Minibinder variants against a Cytophagales Aha1 family protein

The target is an Activator of Hsp90 ATPase 1 family protein from Cytophagales, possibly a single domain of it. Its site combines an exposed strand edge with a largely hydrophobic surface between the sheet and neighbouring helices.

Target sequence: MSNKLTLKTSVLIQASVSEVWDALTNPVPVKAYFFGTNLLTDWTVGDPIRFTGVWDGGAYEDKGMVPAFVPERYLSYNYWSSFSGMEDVPEHYVAIAYIVESVEQGTQLTVTQNKRKDEEAWAHSEKSRQILLAEMKKLLGK

Starting 66-residue minibinder: QKLRTIKEAYYAMAAVFESLNMPEILERLEKGETYIEYIEDPSGTIFRAHYYLEDDDVHVNYERVN

Structure prediction before any mutation:
Amino acid sequence: MSNKLTLKTSVLIQASVSEVWDALTNPVPVKAYFFGTNLLTDWTVGDPIRFTGVWDGGAYEDKGMVPAFVPERYLSYNYWSSFSGMEDVPEHYVAIAYIVESVEQGTQLTVTQNKRKDEEAWAHSEKSRQILLAEMKKLLGK
Amino acid sequence: QKLRTIKEAYYAMAAVFESLNMPEILERLEKGETYIEYIEDPSGTIFRAHYYLEDDDVHVNYERVN
Repeated sequence: MSNKLTLKTSVLIQASVSEVWDALTNPVPVKAYFFGTNLLTDWTVGDPIRFTGVWDGGAYEDKGMVPAFVPERYLSYNYWSSFSGMEDVPEHYVAIAYIVESVEQGTQLTVTQNKRKDEEAWAHSEKSRQILLAEMKKLLGK
Repeated sequence: QKLRTIKEAYYAMAAVFESLNMPEILERLEKGETYIEYIEDPSGTIFRAHYYLEDDDVHVNYERVN
């Protein structure tokens, strides 16, 4: 039973594929721009992926698996977030895929994700967006 | 160079992390319409977000316009 939409987001990044790929997969830049989040994976297909950290004084964990990893081309993972407000069951896991392609002006990044159609899930995403934008402002130095 | 790339990937990740508040946009897309919004980040960069359905998938294309 699907209560989900696939959302495909694309953006042109004026950098090489290798530079974009490093920003997406290397725990160092991920920690720097994703709120101190620790990315824990060996990017081996079939192995776990975890994102851990501290948010609003509480420890959190997003956890899942890596179904695909093709260096500098394509990766995917799924995860469940302890902050989702939903039970840790397969129906509540989100699938994410990243595709990078070299183009004339840089790298085209396409990100595919599942989103839930119901209003409560969308409203939660809006609150998360505002928090994300506030943290991005801190990282950019205001 | 590395910090610039991180910032650009950051904008892409922000778009993925939060696509939207969109009962209204989903309603329009399901009627066969498209939707355009403009999003300004804290540094003053403006992105045009173009939403459309293709093969039952919601697509969002971000284009920097300044």

The binder lays helix 1 across that surface, rests helix 2 against target W122, and pairs strand 3 with the target backbone at T6, K8 and S10. All structures and outcomes here come from a model's assessment of predicted interfaces, not from measurement. Each round edits the incumbent, the best design so far.

Round 1. Y10V+V58W underperforms the start in silico. Binder Y10 originally lies against target Y33 and F34, and V58 in strand 3 meets target L5 and L7. The variant cannot be placed reliably. Lost aromatic packing and a crowded strand pairing are both plausible causes.

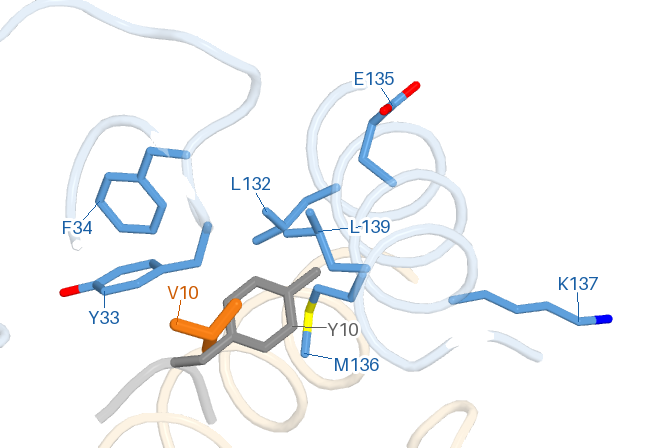
Y10V overlaid on the earlier pose near target Y33 and F34, with the old side chain gray, the new one orange and target residues blue. Here and below, any dashes link polar atoms that lie close in one sampled model; a bond that most other predictions lack is treated as absent in the text.

Round 2. A12G+A15T, both in helix 1, also underperforms. Beforehand, A12 touches target V11 and binder A15 has no consistent partner; afterwards, the binding position is uncertain. Glycine and threonine both favor helices less than alanine does, which may unsettle this segment.

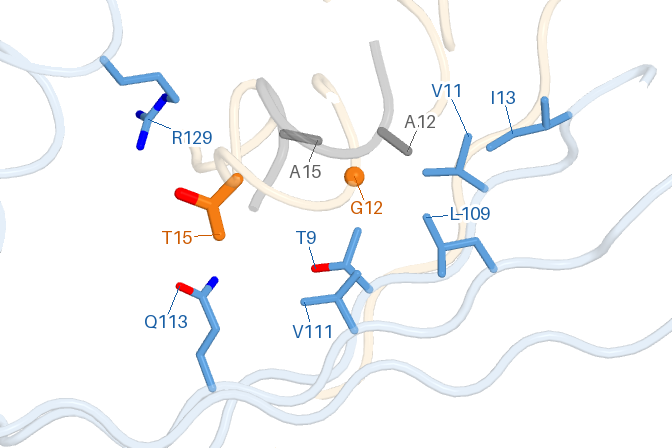
A12G+A15T, with target V11, I13 and R129.

Round 3. E30H underperforms, leaving the start as incumbent. This helix 2 glutamate only grazes target K117, and the variant has no dependable placement. Lost charge attraction is possible, but so faint a contact explains little.

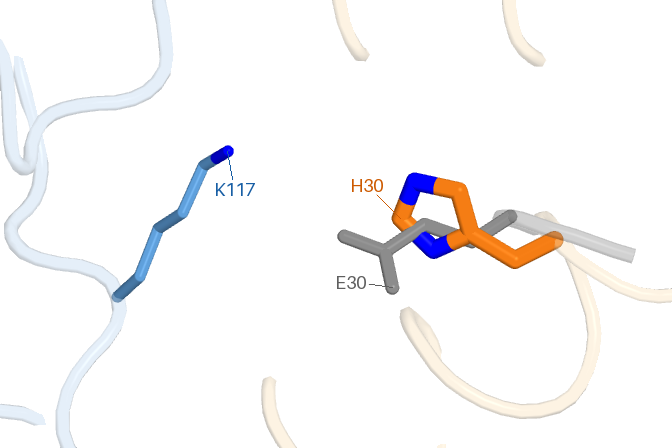
E30H overlaid on the earlier pose beside target K117.

Round 4. M22F outperforms the start in silico and becomes the incumbent. In helix 2, methionine contacts target W122, while phenylalanine reaches both W122 and L5. The flat ring probably fills the space between them better, and the design advances even though binder V60 loses target L7.

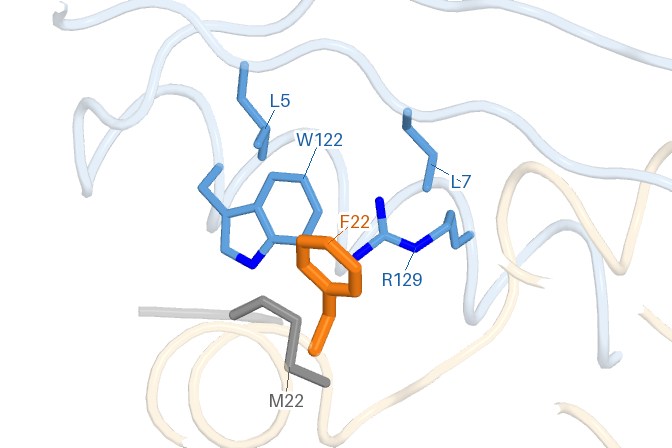
M22F, with target L5, L7 and W122.

Round 5. K2Q+F17W+F47L+D57L underperforms by a wide margin. In the incumbent, F17 of helix 1 rests on target L132, and D57 of strand 3 forms a salt bridge with target K8. Binder F47 just brushes target V11, and binder K2 has no regular contact. No reliable complex emerges, so a bulkier ring and the removed charge are only suspects.

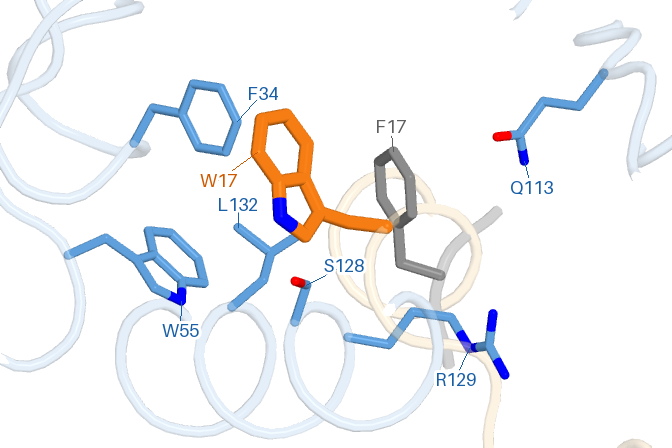
F17W overlaid on the earlier pose near target S128, R129 and L132.

Round 6. L20P+S43E+D57I outperforms the incumbent, and all three edits carry forward. In the loop after helix 1, leucine skims target E126 and Q130, whereas proline settles against target E126 and R129, perhaps also stiffening the turn. Loop residue E43 gains a faint contact with target L140. Binder I57 keeps target T6 but gives up the salt bridge, which appears dispensable in this combination.

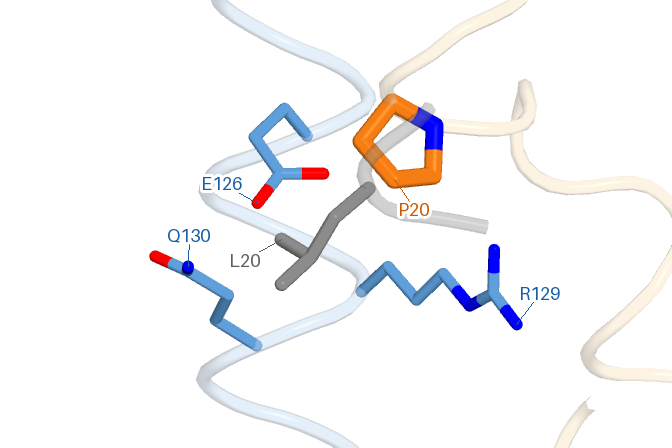
L20P, with target E126, R129 and Q130.

Round 7. With R4L+F17E, the design outperforms again in silico and takes over. Binder R4 has no stable contact, but L4 lies on target V11 and makes backbone hydrogen bonds to target L12 and Q14. Its neighbour L3 gains target L12, Q14 and Q105. Position 17 trades packing against target S128 and L132 for a backbone hydrogen bond to target K115. The newly anchored N-terminal loop may drive the gain, though neither edit is tested alone.

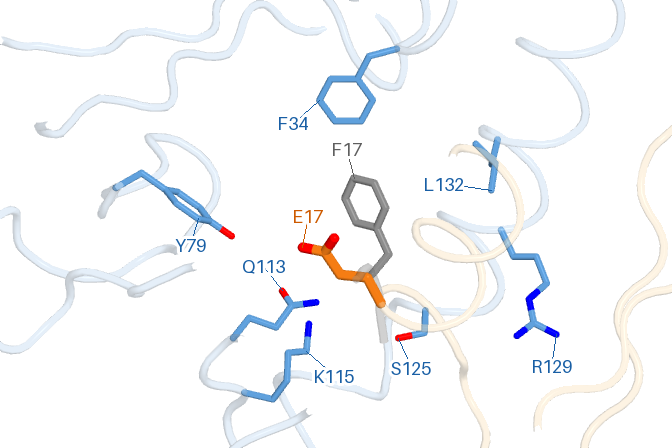
F17E, with target Q113, K115 and L132.

Round 8. F22R+E40Y underperforms and is dropped. Arginine retains target W122 but not L5, and binder P20 slips off target S125 and E126. In strand 1, Y40 lacks even the glutamate's marginal contact with target L133. A charged side chain at 22 likely suits that hydrophobic patch poorly.

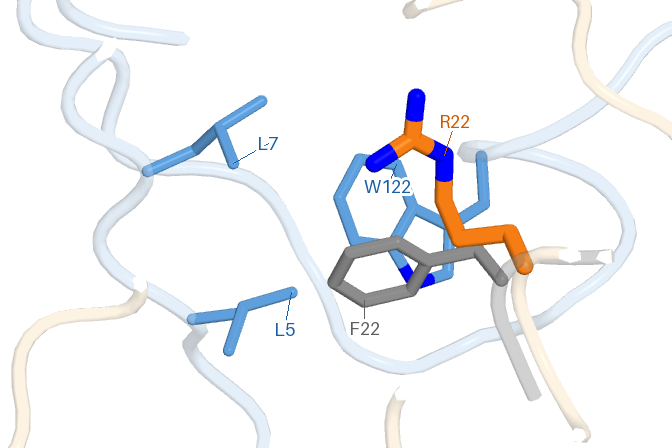
F22R, with target L5, L7 and W122.

Round 9. E17A+E18R+F22H heavily underperforms the incumbent. Binder A17 preserves the backbone bond to target K115. R18 stays against target S128 but loses its hydrogen bond there, and brings positive charge near target R129. Binder H22 hydrogen-bonds to target W122 while releasing target L5. Changes at 18 and 22 look the likelier causes, but cannot be separated.

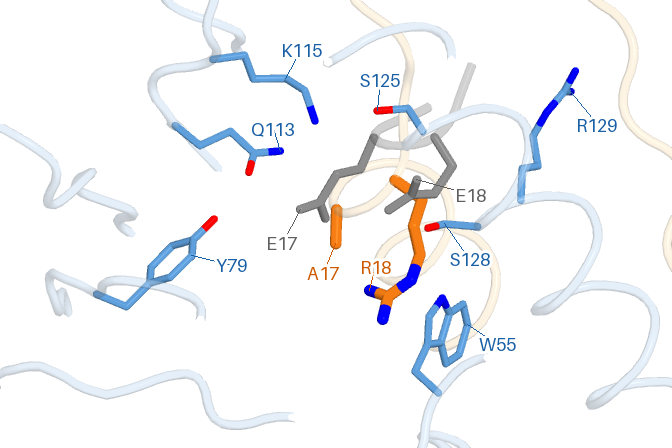
E17A+E18R, with target K115, S128 and R129.

Round 10. Y10F+M13I+E18Q+N61L outperforms in silico, giving a new incumbent. Without its hydroxyl, the ring at 10 loses a hydrogen bond to the backbone of target A23, but its packing expands from target A23 and Y33 to include L24 and F34. Binder I13 keeps target V111 and loses L109, Q18 stops hydrogen-bonding to target S128, and position 61 remains peripheral. Better burial of the ring plausibly outweighs these losses.

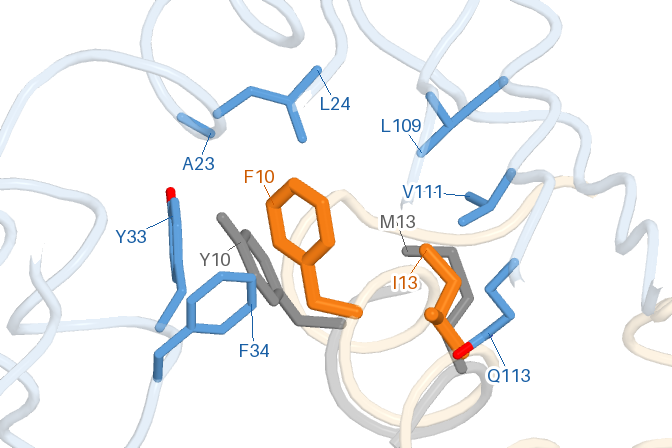
Y10F+M13I, with target A23, L24, Y33, F34 and V111.

Round 11. The I6Y+F22W+V60N variant underperforms. Early in helix 1, isoleucine fits among target A15, E19, V20 and Y33; tyrosine meets only A23 and Y33. Binder W22 holds target W122 and exchanges L5 for L7 and K115. Binder N60 maintains the strand pairing but loses target L7. Oversized rings and a polar group on a nonpolar face could each contribute.

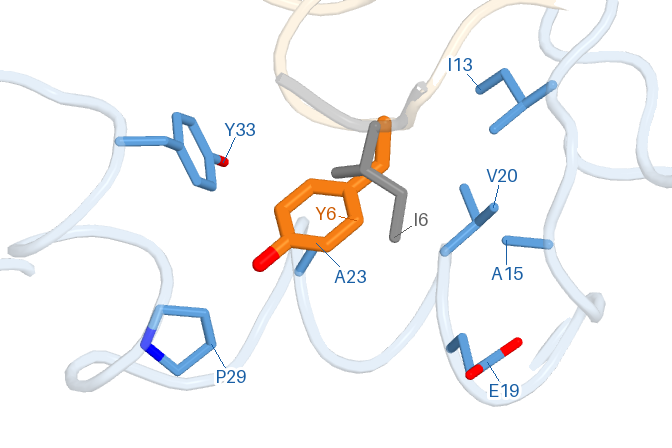
I6Y, with target A15, E19, V20, A23 and Y33.

Round 12. L4V roughly ties with the incumbent, so leucine stays. Valine preserves the contact with target V11 and the backbone bonds to target L12 and Q14, and adds target I13. Either aliphatic side chain seems able to seat this loop.

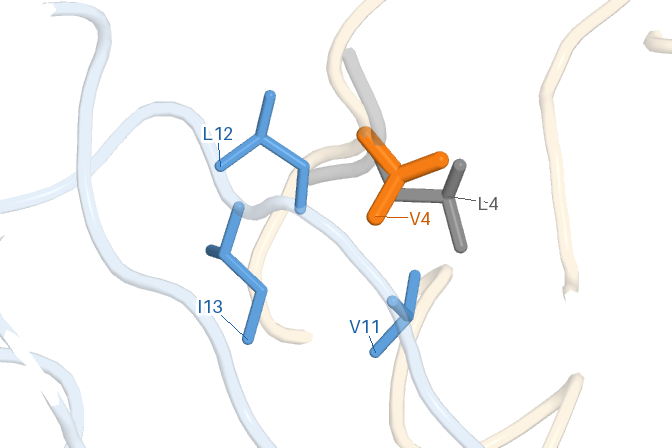
L4V, with target V11, L12 and I13.

Round 13. F10I+E17L+Q18G, all in helix 1, underperforms in silico. Isoleucine reaches target Y33 and F34 but no longer A23 or L24. Leucine reproduces the glutamate's contacts with target Q113 and K115, while glycine gives up target S128. Underfilling at 10 and a more flexible helix end are reasonable explanations.

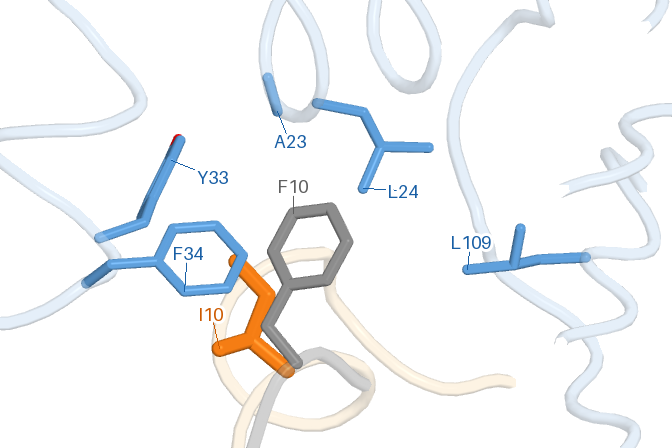
F10I, with target A23, L24, Y33 and F34.

Round 14. L3Q+T5M+I6D underperforms severely. Binder Q3 disengages from target L12, I13, Q14 and Q105, and the unedited L4 loses its packing and both backbone bonds. Binder M5 now meets target A23 and Y33, while D6 abandons the isoleucine's partners for target I13. Polar replacements for two hydrophobic anchors seem to rearrange the whole N-terminal segment.

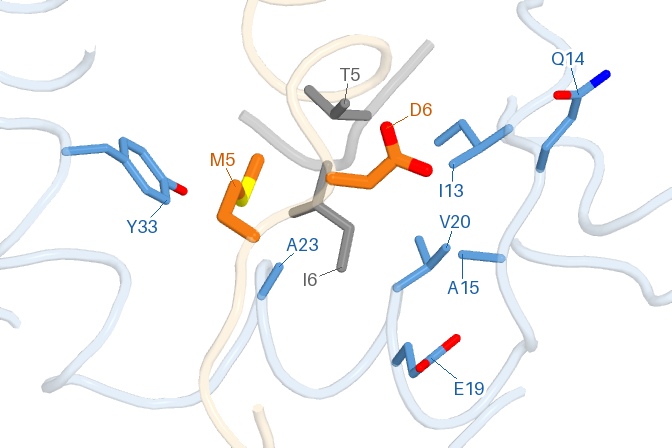
T5M+I6D, with target I13, V20, A23 and Y33.

Round 15. V58I comes out about level, and valine is retained. Both residues make backbone bonds to target T6 and K8 and touch target L7, although isoleucine lacks the contact with target L5. The preserved pairing may explain why the extra carbon matters little.

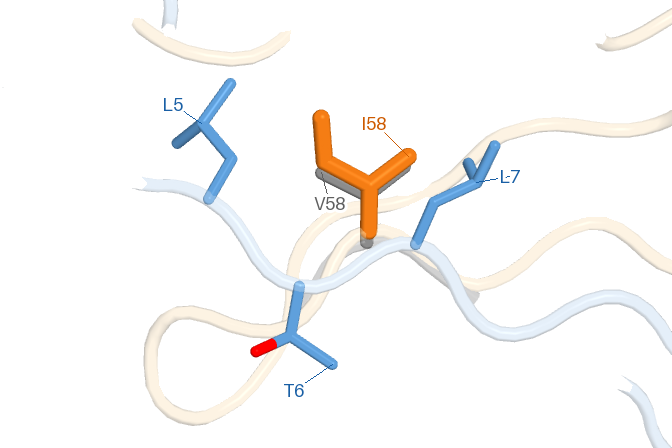
V58I, with target L5, T6 and L7.

Round 16. E8Q+Q18E+Y62V outperforms the incumbent in silico and replaces it. Glutamate at 18 restores the hydrogen bond to target S128. In strand 3, V62 matches tyrosine's backbone bond to target S10 and contact with target V11. Binder position 8 stays off the interface, while neighbouring K7 gains target M136 and L140. The restored bond may help, but its share is unresolved.

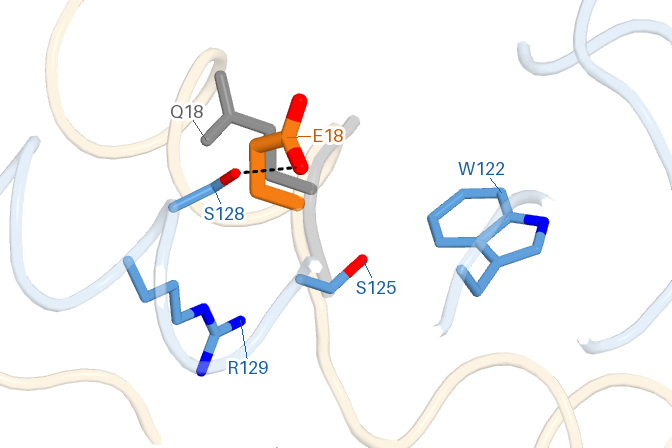
Q18E, with target S125, S128 and R129.

The round 16 design is the best overall. It far outperforms the start in silico, with a confidently predicted interface, and carries R4L+E8Q+Y10F+M13I+F17E+L20P+M22F+S43E+D57I+N61L+Y62V.

Final sequence: QKLLTIKQAFYAIAAVEESPNFPEILERLEKGETYIEYIEDPEGTIFRAHYYLEDDIVHVLVERVN

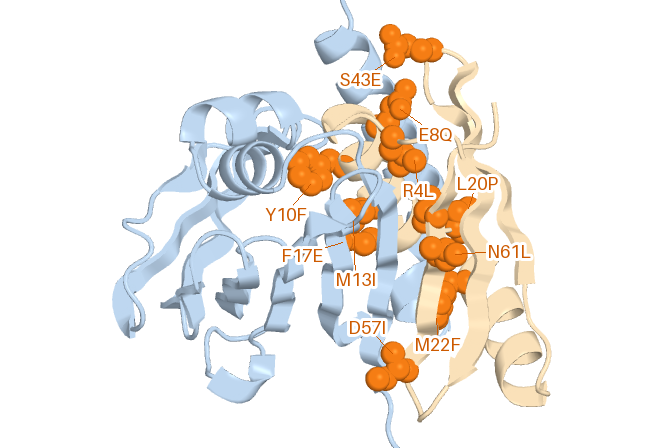
The final complex, target pale blue and binder pale orange, with side chains that differ from the start as orange spheres.

Against this target, the predictions favor backbone pairing along the exposed strand, supported by aliphatic side chains. Binder V58, V60 and V62 pair with target T6, K8 and S10, and isoleucine serves about equally at 58. Leucine or valine at binder position 4, beside L3, extends the pairing to target L12 and Q14.

On the binder's helices, the favored anchors are isoleucine at 6 and 13 and phenylalanine at 10 and 22. Only F22, spanning target L5 and W122, shows its benefit as a single edit; the other preferences are inferred from combinations. At the polar rim, the best model has E17 bonded through backbone to target K115, E18 hydrogen-bonded to target S128, and P20 and a salt-bridging E37 against target R129.

The predictions disfavor combinations that put polar residues at binder positions 3, 6 or 60, shrink the ring at 10, introduce glycine into helix 1, place arginine at 18, add bulky aromatics at 6 or 58, or replace F22 with a side chain that loses target L5.